What makes a better minibinder against ESX-1 secretion-associated protein: a mutation-by-mutation walkthrough

The surface this binder covers is mostly helical and mostly greasy. Ile9, Pro11, Ala14, Ile17, Cys18 and Leu21 of the target form one stretch, Met28, Ile35, Leu67 and Leu71 another, and Met52, Phe55 and Phe59 a third. Charged residues break it up: Asp24, Arg34, Lys58 and Arg73. The target is ESX-1 secretion-associated protein from Mycobacteriaceae, possibly a single domain of it.

Target sequence: MGTSGSVAIAPEDALKICDNLQNDTDTMRQALGRIGNTIGDLQAHSYISDTMDAFQGKFESESSPQLLKVLNRADAAVAGTREVIRVQLERQASGAQAVQRA

The binder is an 89-residue minibinder that meets the target mainly through its helices 2 and 3. Every structure and every binding verdict here was computed; nothing was measured at the bench.

Starting binder, the first incumbent: DDDDDEEFEEAFEEAVELLESSDLDEEFKEEYLAFLAAARHAFQLAKLLIKFLRENGINEEVAEEIKKEWLQLVGEFAQFVKEFKKARQ

Predicted complex (target, then binder):
């Protein structure tokens, strides 16, 4: 039995969203590693061509490191966003008690 | 803003189409789809997070960087799929 109505994101849920973003970056790192393993498996157990050698070289030396750098920047942004949320929620809680009857 | 959301979905759909129209091994397709699914899920979460920040008067500039990064990730990943398809042809 749930409460009906339009959904507003609660502050605790916004922090959970940050956690889920970090889980997604971990999933992307794992997938990237498995793609690299599958490319390496093709080299070891399948036909090798000059075109596939060039692709693997580009993947290992440029593309995968670039994607990992982007993932690392995203992690830092998530961590920063989590902190901004925590600080602002503390300010809002304190501000709610700021009005005082003279 | 609104165009970023459409740009992401178009890039995501293009990457999926490139992958599904390919004759790549099923193991490649599974790993590439896992990457794309996680990227799409993360982009949707970033949109919700930005909406929350705006509605509560909290600075969303750092969270906007998250959206930009996921769009870049999908675009670069789509380039991987195109290059891999050419290498296999």
């Amino acid at each position: 039995m749930g409460t009906s109505g339009s959904v507003a994101i609660a502050p605790e849920d916004a922090l959970k969203i940050c956690d889920n973003l970090q889980n997604d970056t971990d999933t992307m790192r794992q997938a990237l590693g498995r793609i690299g393993n599958t490319i390496g498996d093709l080299q070891a157990h399948s036909y090798i061509s000059d075109t596939m050698d060039a692709f693997q070289g580009k993947f290992e030396s440029e593309s995968s490191p670039q994607l990992l750098k982007v993932l690392n920047r995203a992690d830092a942004a998530v961590a920063g966003t989590r902190e901004v949320i925590r600080v602002q929620l503390e300010r809002q809680a304190s501000g709610a008690q700021a009005v005082q009857r003279a | 803003d609104d165009d970023d959301d459409e740009e992401f979905e178009e890039a995501f759909e293009e990457a999926v189409e490139l992958l599904e129209s390919s004759d790549l091994d099923e193991e490649f397709k599974e790993e590439y789809l896992a990457f794309l699914a996680a990227a799409r899920h993360a982009f949707q979460l970033a949109k919700l997070l930005i909406k929350f920040l705006r509605e509560n008067g909290i600075n969303e500039e750092v969270a906007e960087e998250i959206k930009k990064e996921w769009l870049q990730l999908v675009g670069e990943f789509a380039q991987f799929v195109k290059e891999f398809k050419k290498a296999r042809q």

The first step was Phe28Thr + Glu76His. On binder helix 2, Phe28 packed against the target's Thr38, Ile39 and Leu42; on helix 3, Glu76 only grazed Gln66 and Leu67. The double variant showed reduced predicted binding, so the incumbent stayed. The model could not place either new side chain reliably. Threonine is much smaller than phenylalanine, so lost greasy contact is a fair inference, though His76 may share the blame.

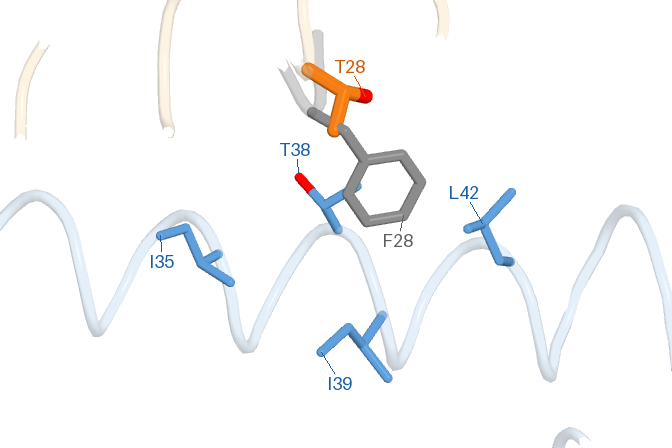
Close-up of Phe28Thr near target residues Ile35, Thr38, Ile39 and Leu42, with the old side chain gray, the new one orange and the target blue. Each close-up shows one of several predicted models, with close polar atoms joined by dashes; the text follows the consensus of the predictions, so the two can differ.

Next came Ala42Val + Leu48Met, both on helix 2. Ala42 sat against the target's Asp24 and hydrogen-bonded to it through its own backbone, while Leu48 packed on Ile9. The predicted affinity trailed that of the incumbent, which was kept. Neither new residue had a dependable position, so the contacts don't explain the drop. Valine's extra bulk beside Asp24 is one possibility.

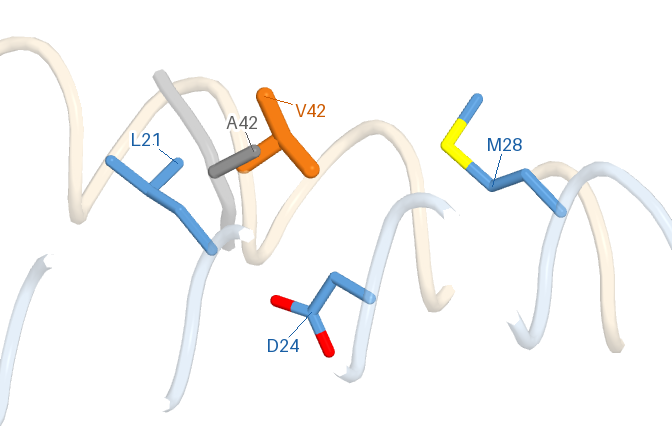
Close-up of Ala42Val with target residues Leu21, Asp24 and Met28.

Then Glu31Asp + Phe35Tyr, again on helix 2. Glu31 lay against the target's Arg34 and Ile35, and Phe35 against Met28 and Ala31. According to the structural model, the pair left binding about unchanged, and it was not carried forward. Asp31 gained a salt bridge with Arg34, while Tyr35 kept Met28 but lost Ala31. Those changes may roughly cancel out.

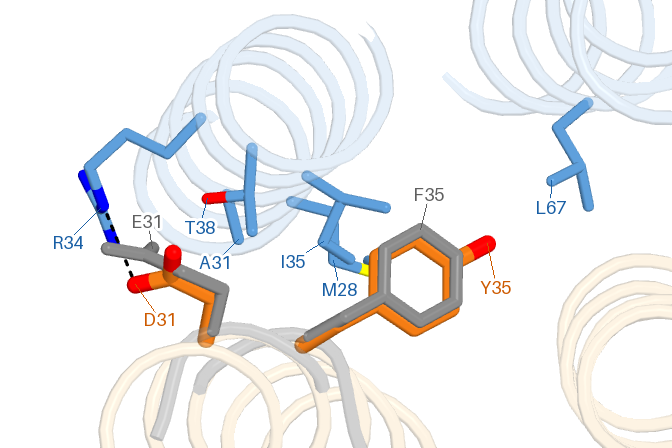
Close-up of Glu31Asp and Phe35Tyr with target residues Met28, Ala31, Arg34, Ile35, Thr38 and Leu67.

The following step was Leu49Phe + Ile58Asp. Leu49, on helix 2, packed on the target's Ala14, Cys18 and Thr81; Ile58, in the loop, covered Val84 and Gln88. Entry type: variant; predicted verdict: destabilizing for binding. The incumbent stayed. Neither replacement was placed with confidence. A charged aspartate is a poor swap for a greasy isoleucine, but Phe49 could be just as responsible.

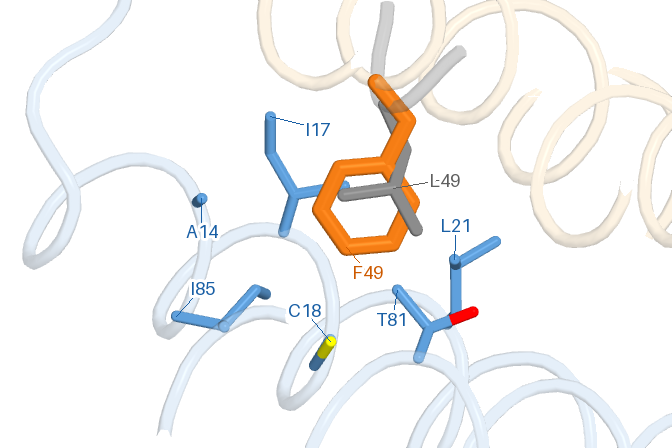
Close-up of Leu49Phe with target residues Ala14, Ile17, Cys18, Leu21, Thr81 and Ile85.

Ile58Val + Val62Gly went back to the loop and added the start of helix 3, where Val62 packed on the target's Ala77. The interface after this pair was predicted to be less stable, and the incumbent held. Both side chains shrank, so less greasy contact is the likely reason, although the new positions were too uncertain to show it.

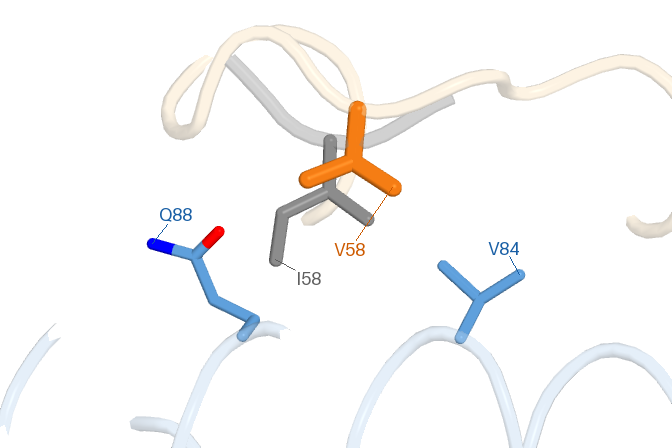
Close-up of Ile58Val with target residues Val84 and Gln88.

His41Phe + Leu49Ala was next. His41 on helix 2 hydrogen-bonded to the target's Asp24, and Leu49 was still on Ala14, Cys18 and Thr81. Mutant: His41Phe + Leu49Ala; predicted classification: affinity-reducing. It was dropped. The modelled contacts were unreliable, but phenylalanine's side chain cannot hydrogen-bond to Asp24, and alanine fills less space than leucine. Either could matter.

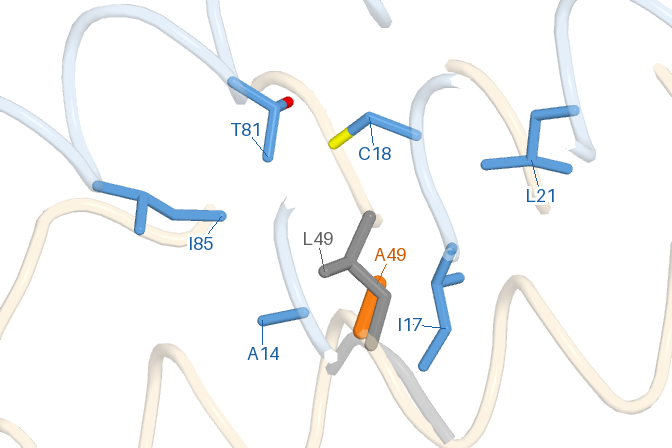
Close-up of Leu49Ala, laid onto the earlier design's pose, with target residues Ala14, Ile17, Cys18, Leu21, Thr81 and Ile85.

Glu76Ala + Phe84Val changed two helix 3 positions: Glu76, with its slight contact to the target's Gln66 and Leu67, and Phe84, which packed on Met52 and Phe55. This variant showed reduced predicted binding, and the incumbent stayed. With no trustworthy placement for either residue, the best guess is that valine, smaller and not aromatic, covers Met52 and Phe55 less well.

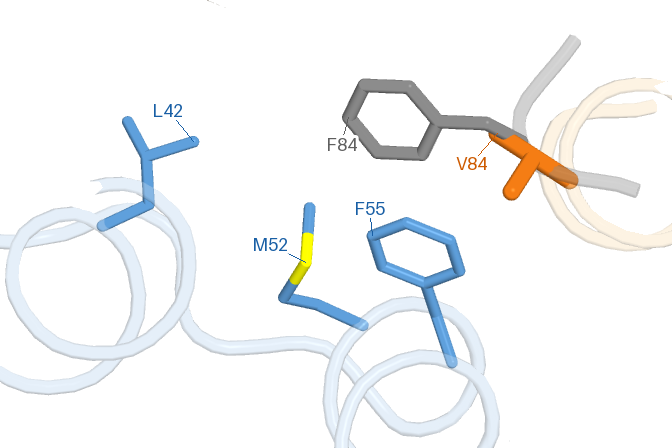
Close-up of Phe84Val with target residues Leu42, Met52 and Phe55.

Phe80Met + Glu83Tyr stayed on helix 3. Phe80 packed on the target's Phe59 and Ser63; Glu83 touched Phe55 and Lys58 and formed a salt bridge with Lys58. The predicted affinity about equalled that of the incumbent, so nothing was carried forward. Met80 added Phe55, and Tyr83 added Ala54 but gave up the salt bridge. New packing may have paid for the lost charge pairing.

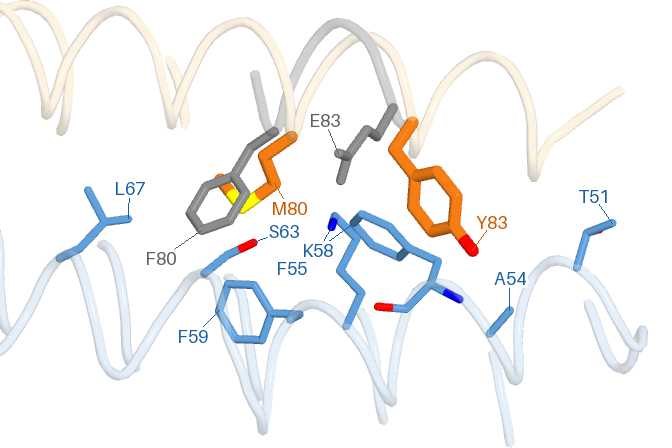
Close-up of Phe80Met and Glu83Tyr with target residues Thr51, Ala54, Phe55, Lys58, Phe59, Ser63 and Leu67.

Ala46Asp + Leu49Phe tried the larger ring at 49 with a new partner. Ala46, on helix 2, made only slight contact with the target's Leu21. According to the structural model, this pair decreased binding, and the incumbent remained. Neither residue was placed reliably. A charge near Leu21 is unfavorable in principle, but the two mutations can't be separated.

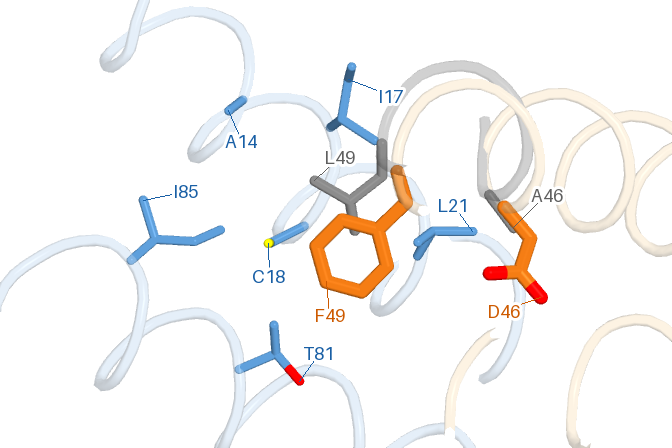
Close-up of Leu49Phe and Ala46Asp with target residues Ala14, Ile17, Cys18, Leu21, Thr81 and Ile85.

Ala42Asn + Glu65Pro returned to the spot beside the target's Asp24; Glu65, on helix 3, had no steady contact. Entry type: variant; predicted verdict: neutral for binding, or close to it. The incumbent stayed. Asn42 touched Leu21 and Asp24, though the backbone hydrogen bond was no longer seen. A polar asparagine plausibly suits the neighborhood of an aspartate, which may offset that loss.

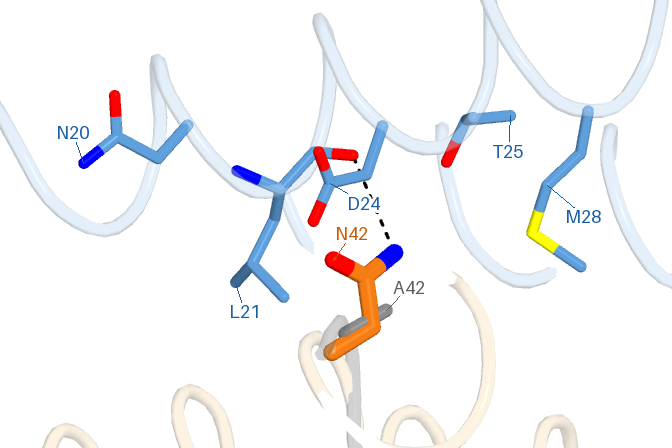
Close-up of Ala42Asn with target residues Asn20, Leu21, Asp24, Thr25 and Met28.

In Gln72Leu + Leu73Tyr, Gln72 had brushed the target's Gln66, Val70 and Arg73, while Leu73 packed on Leu67, Val70 and Leu71. The interface was predicted to be about as stable as before, so the pair was not kept. Tyr73 held all three contacts and added Met28; Leu72 kept only a light touch on Arg73. This greasy patch seems to accept an aromatic residue at 73.

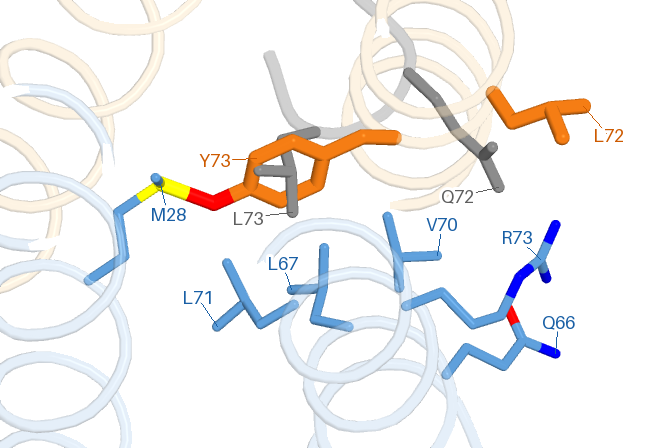
Close-up of Leu73Tyr and Gln72Leu with target residues Met28, Gln66, Leu67, Val70, Leu71 and Arg73.

Gly57Ala + Phe77Tyr paired a loop glycine that had no steady contact with a helix 3 phenylalanine packed on the target's Ile35. Mutant: Gly57Ala + Phe77Tyr; predicted classification: affinity-neutral, near enough. The incumbent stayed. Tyr77 lost its steady contact with Ile35, which suggests that this single contact contributed little.

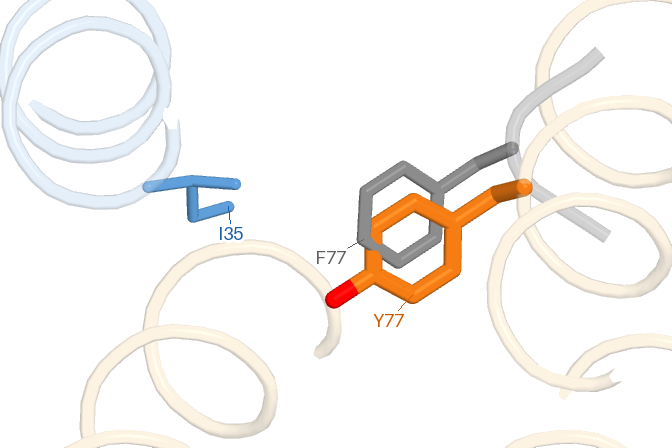
Close-up of Phe77Tyr with target residue Ile35.

Ala39Leu + Leu49Phe put the ring at 49 alongside a larger residue at 39, where alanine had lightly touched the target's Met28. The variant showed reduced predicted binding and was discarded. Again the model gave no firm placement. Both side chains grew, so crowding is a reasonable inference, but not a demonstrated one.

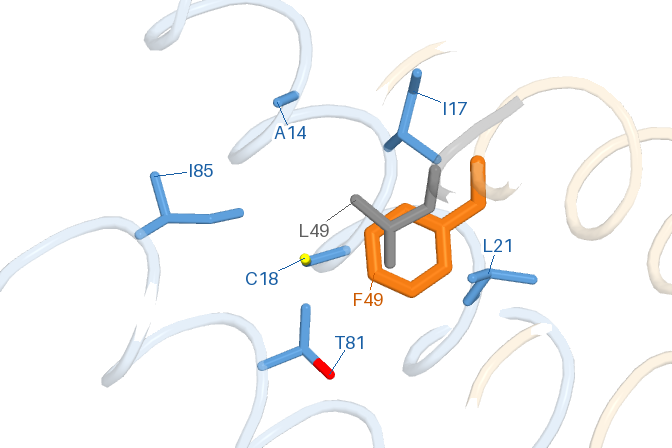
Close-up of Leu49Phe with target residues Ala14, Ile17, Cys18, Leu21, Thr81 and Ile85.

Trp70Phe + Ala87Lys came next, both on helix 3. Trp70 packed on the target's Thr25, Met28, Leu71 and Ala74; Ala87 sat on Thr51 and Phe55. The predicted affinity far exceeded that of the incumbent, so both mutations were carried forward. Phe70 swapped Leu71 for Leu21, and Lys87 kept its two contacts. A smaller aromatic may fit better at 70, but the pair doesn't prove it.

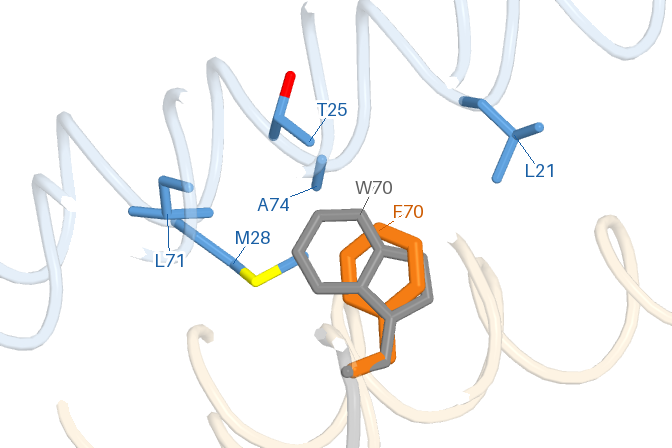
Close-up of Trp70Phe with target residues Leu21, Thr25, Met28, Leu71 and Ala74.

On that new background, Phe35Asn + Glu76Arg was tried. Phe35 now packed on the target's Met28, Ala31 and Leu32, and Glu76 was still peripheral. According to the structural model, the pair decreased binding by a large margin, and the incumbent stayed. No reliable contacts remained at either position. Polar asparagine is a poor match for this greasy patch, which probably contributed.

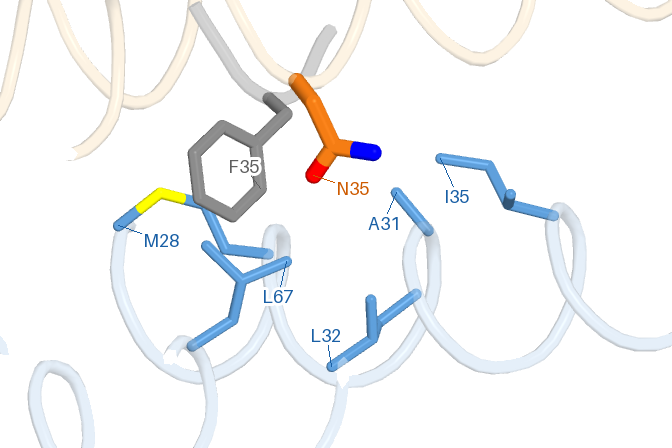
Close-up of Phe35Asn with target residues Met28, Ala31, Leu32, Ile35 and Leu67.

Ala39Asn + Phe84Leu followed. Ala39 packed on the target's Met28 and Phe84 on Phe55. Entry type: variant; predicted verdict: strongly destabilizing for binding. The incumbent held. Oddly, both new residues kept those contacts, and elsewhere Leu48 lost Ile9, so contacts alone don't account for so large a drop. Losing the aromatic ring at 84 may be part of it.

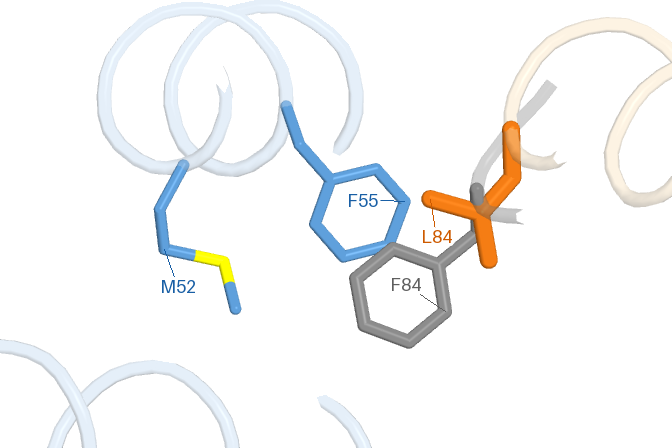
Close-up of Phe84Leu with target residues Met52 and Phe55.

Phe52Tyr + Lys87Ala changed helix 2 and returned 87 to its original alanine. Phe52 packed on the target's Ile9, Ala10, Pro11, Ala14 and Ile85; Lys87 touched Thr51 and Phe55. The interface was predicted to be far more stable, and both mutations were kept. Tyr52 held all but Ala10, and Ala87 gained a backbone hydrogen bond to Thr51 plus contact with Met52. Tyrosine keeps the aromatic ring, but the credit can't be divided.

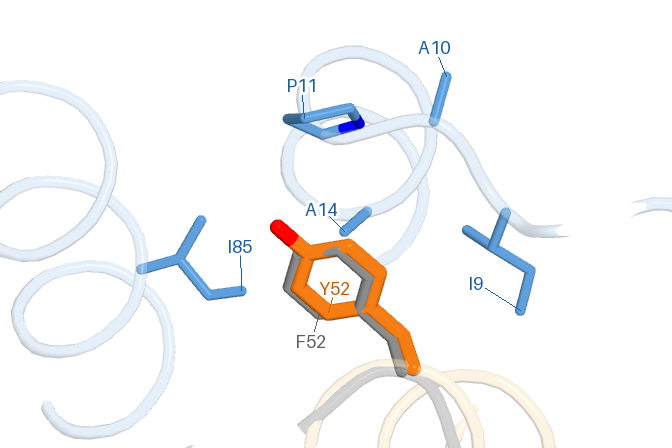
Close-up of Phe52Tyr with target residues Ile9, Ala10, Pro11, Ala14 and Ile85.

Glu26Pro + Ala38His, both on helix 2, was tried on top of that. Glu26 had no steady contact, and Ala38 packed on the target's Thr27 and Met28. Mutant: Glu26Pro + Ala38His; predicted classification: affinity-enhancing. Both were carried forward. His38 kept its contacts and added a hydrogen bond to Asp24, a plausible source of the gain, while Pro26 still touched nothing.

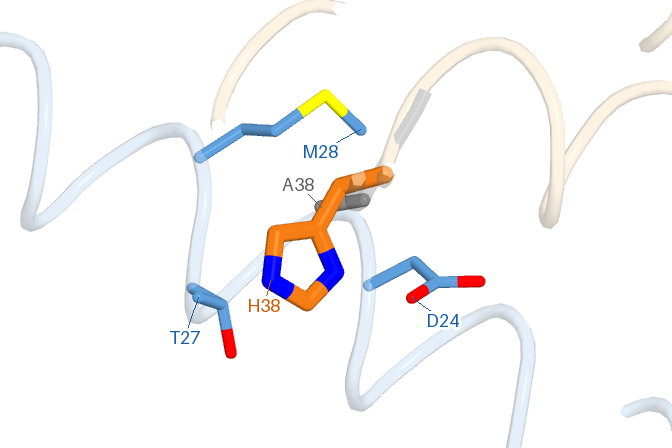
Close-up of Ala38His with target residues Asp24, Thr27 and Met28.

That made this last incumbent the overall best, predicted to bind far better than the start. It differs by Glu26Pro, Ala38His, Phe52Tyr and Trp70Phe.

Final binder: DDDDDEEFEEAFEEAVELLESSDLDPEFKEEYLAFLAHARHAFQLAKLLIKYLRENGINEEVAEEIKKEFLQLVGEFAQFVKEFKKARQ

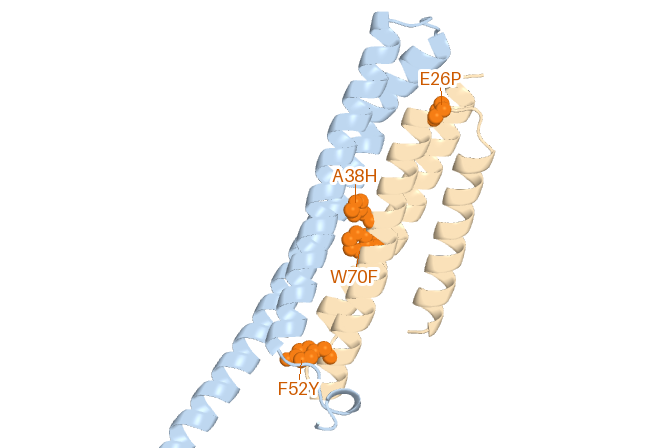
The whole final complex, with the target pale blue, the binder pale orange and the side chains that differ from the start as orange spheres.

So what does this target want? The predictions favor aromatic residues on its greasy patches: Phe28, Phe35 (tyrosine was about as good), Tyr52, Phe70 and Phe84. Valine and leucine at 84 both sat in losing pairs. Leu49 looks like a position to leave alone, since phenylalanine lost with three different partners and alanine with one, though never tested by itself. Ile58 also looks best kept greasy and full-sized. Around the target's Asp24, favor polar groups that can hydrogen-bond, such as His38 and His41, and keep 42 small or polar. Glu83 pairs with Lys58, but tyrosine there came out about even, so that salt bridge seems useful rather than essential. Positions 73, 77 and 80 tolerated changes that stayed large and mostly greasy. What to avoid is shrinking the greasy contacts or putting polar or charged groups into them. Because every step changed two residues, treat these as leanings, not rules.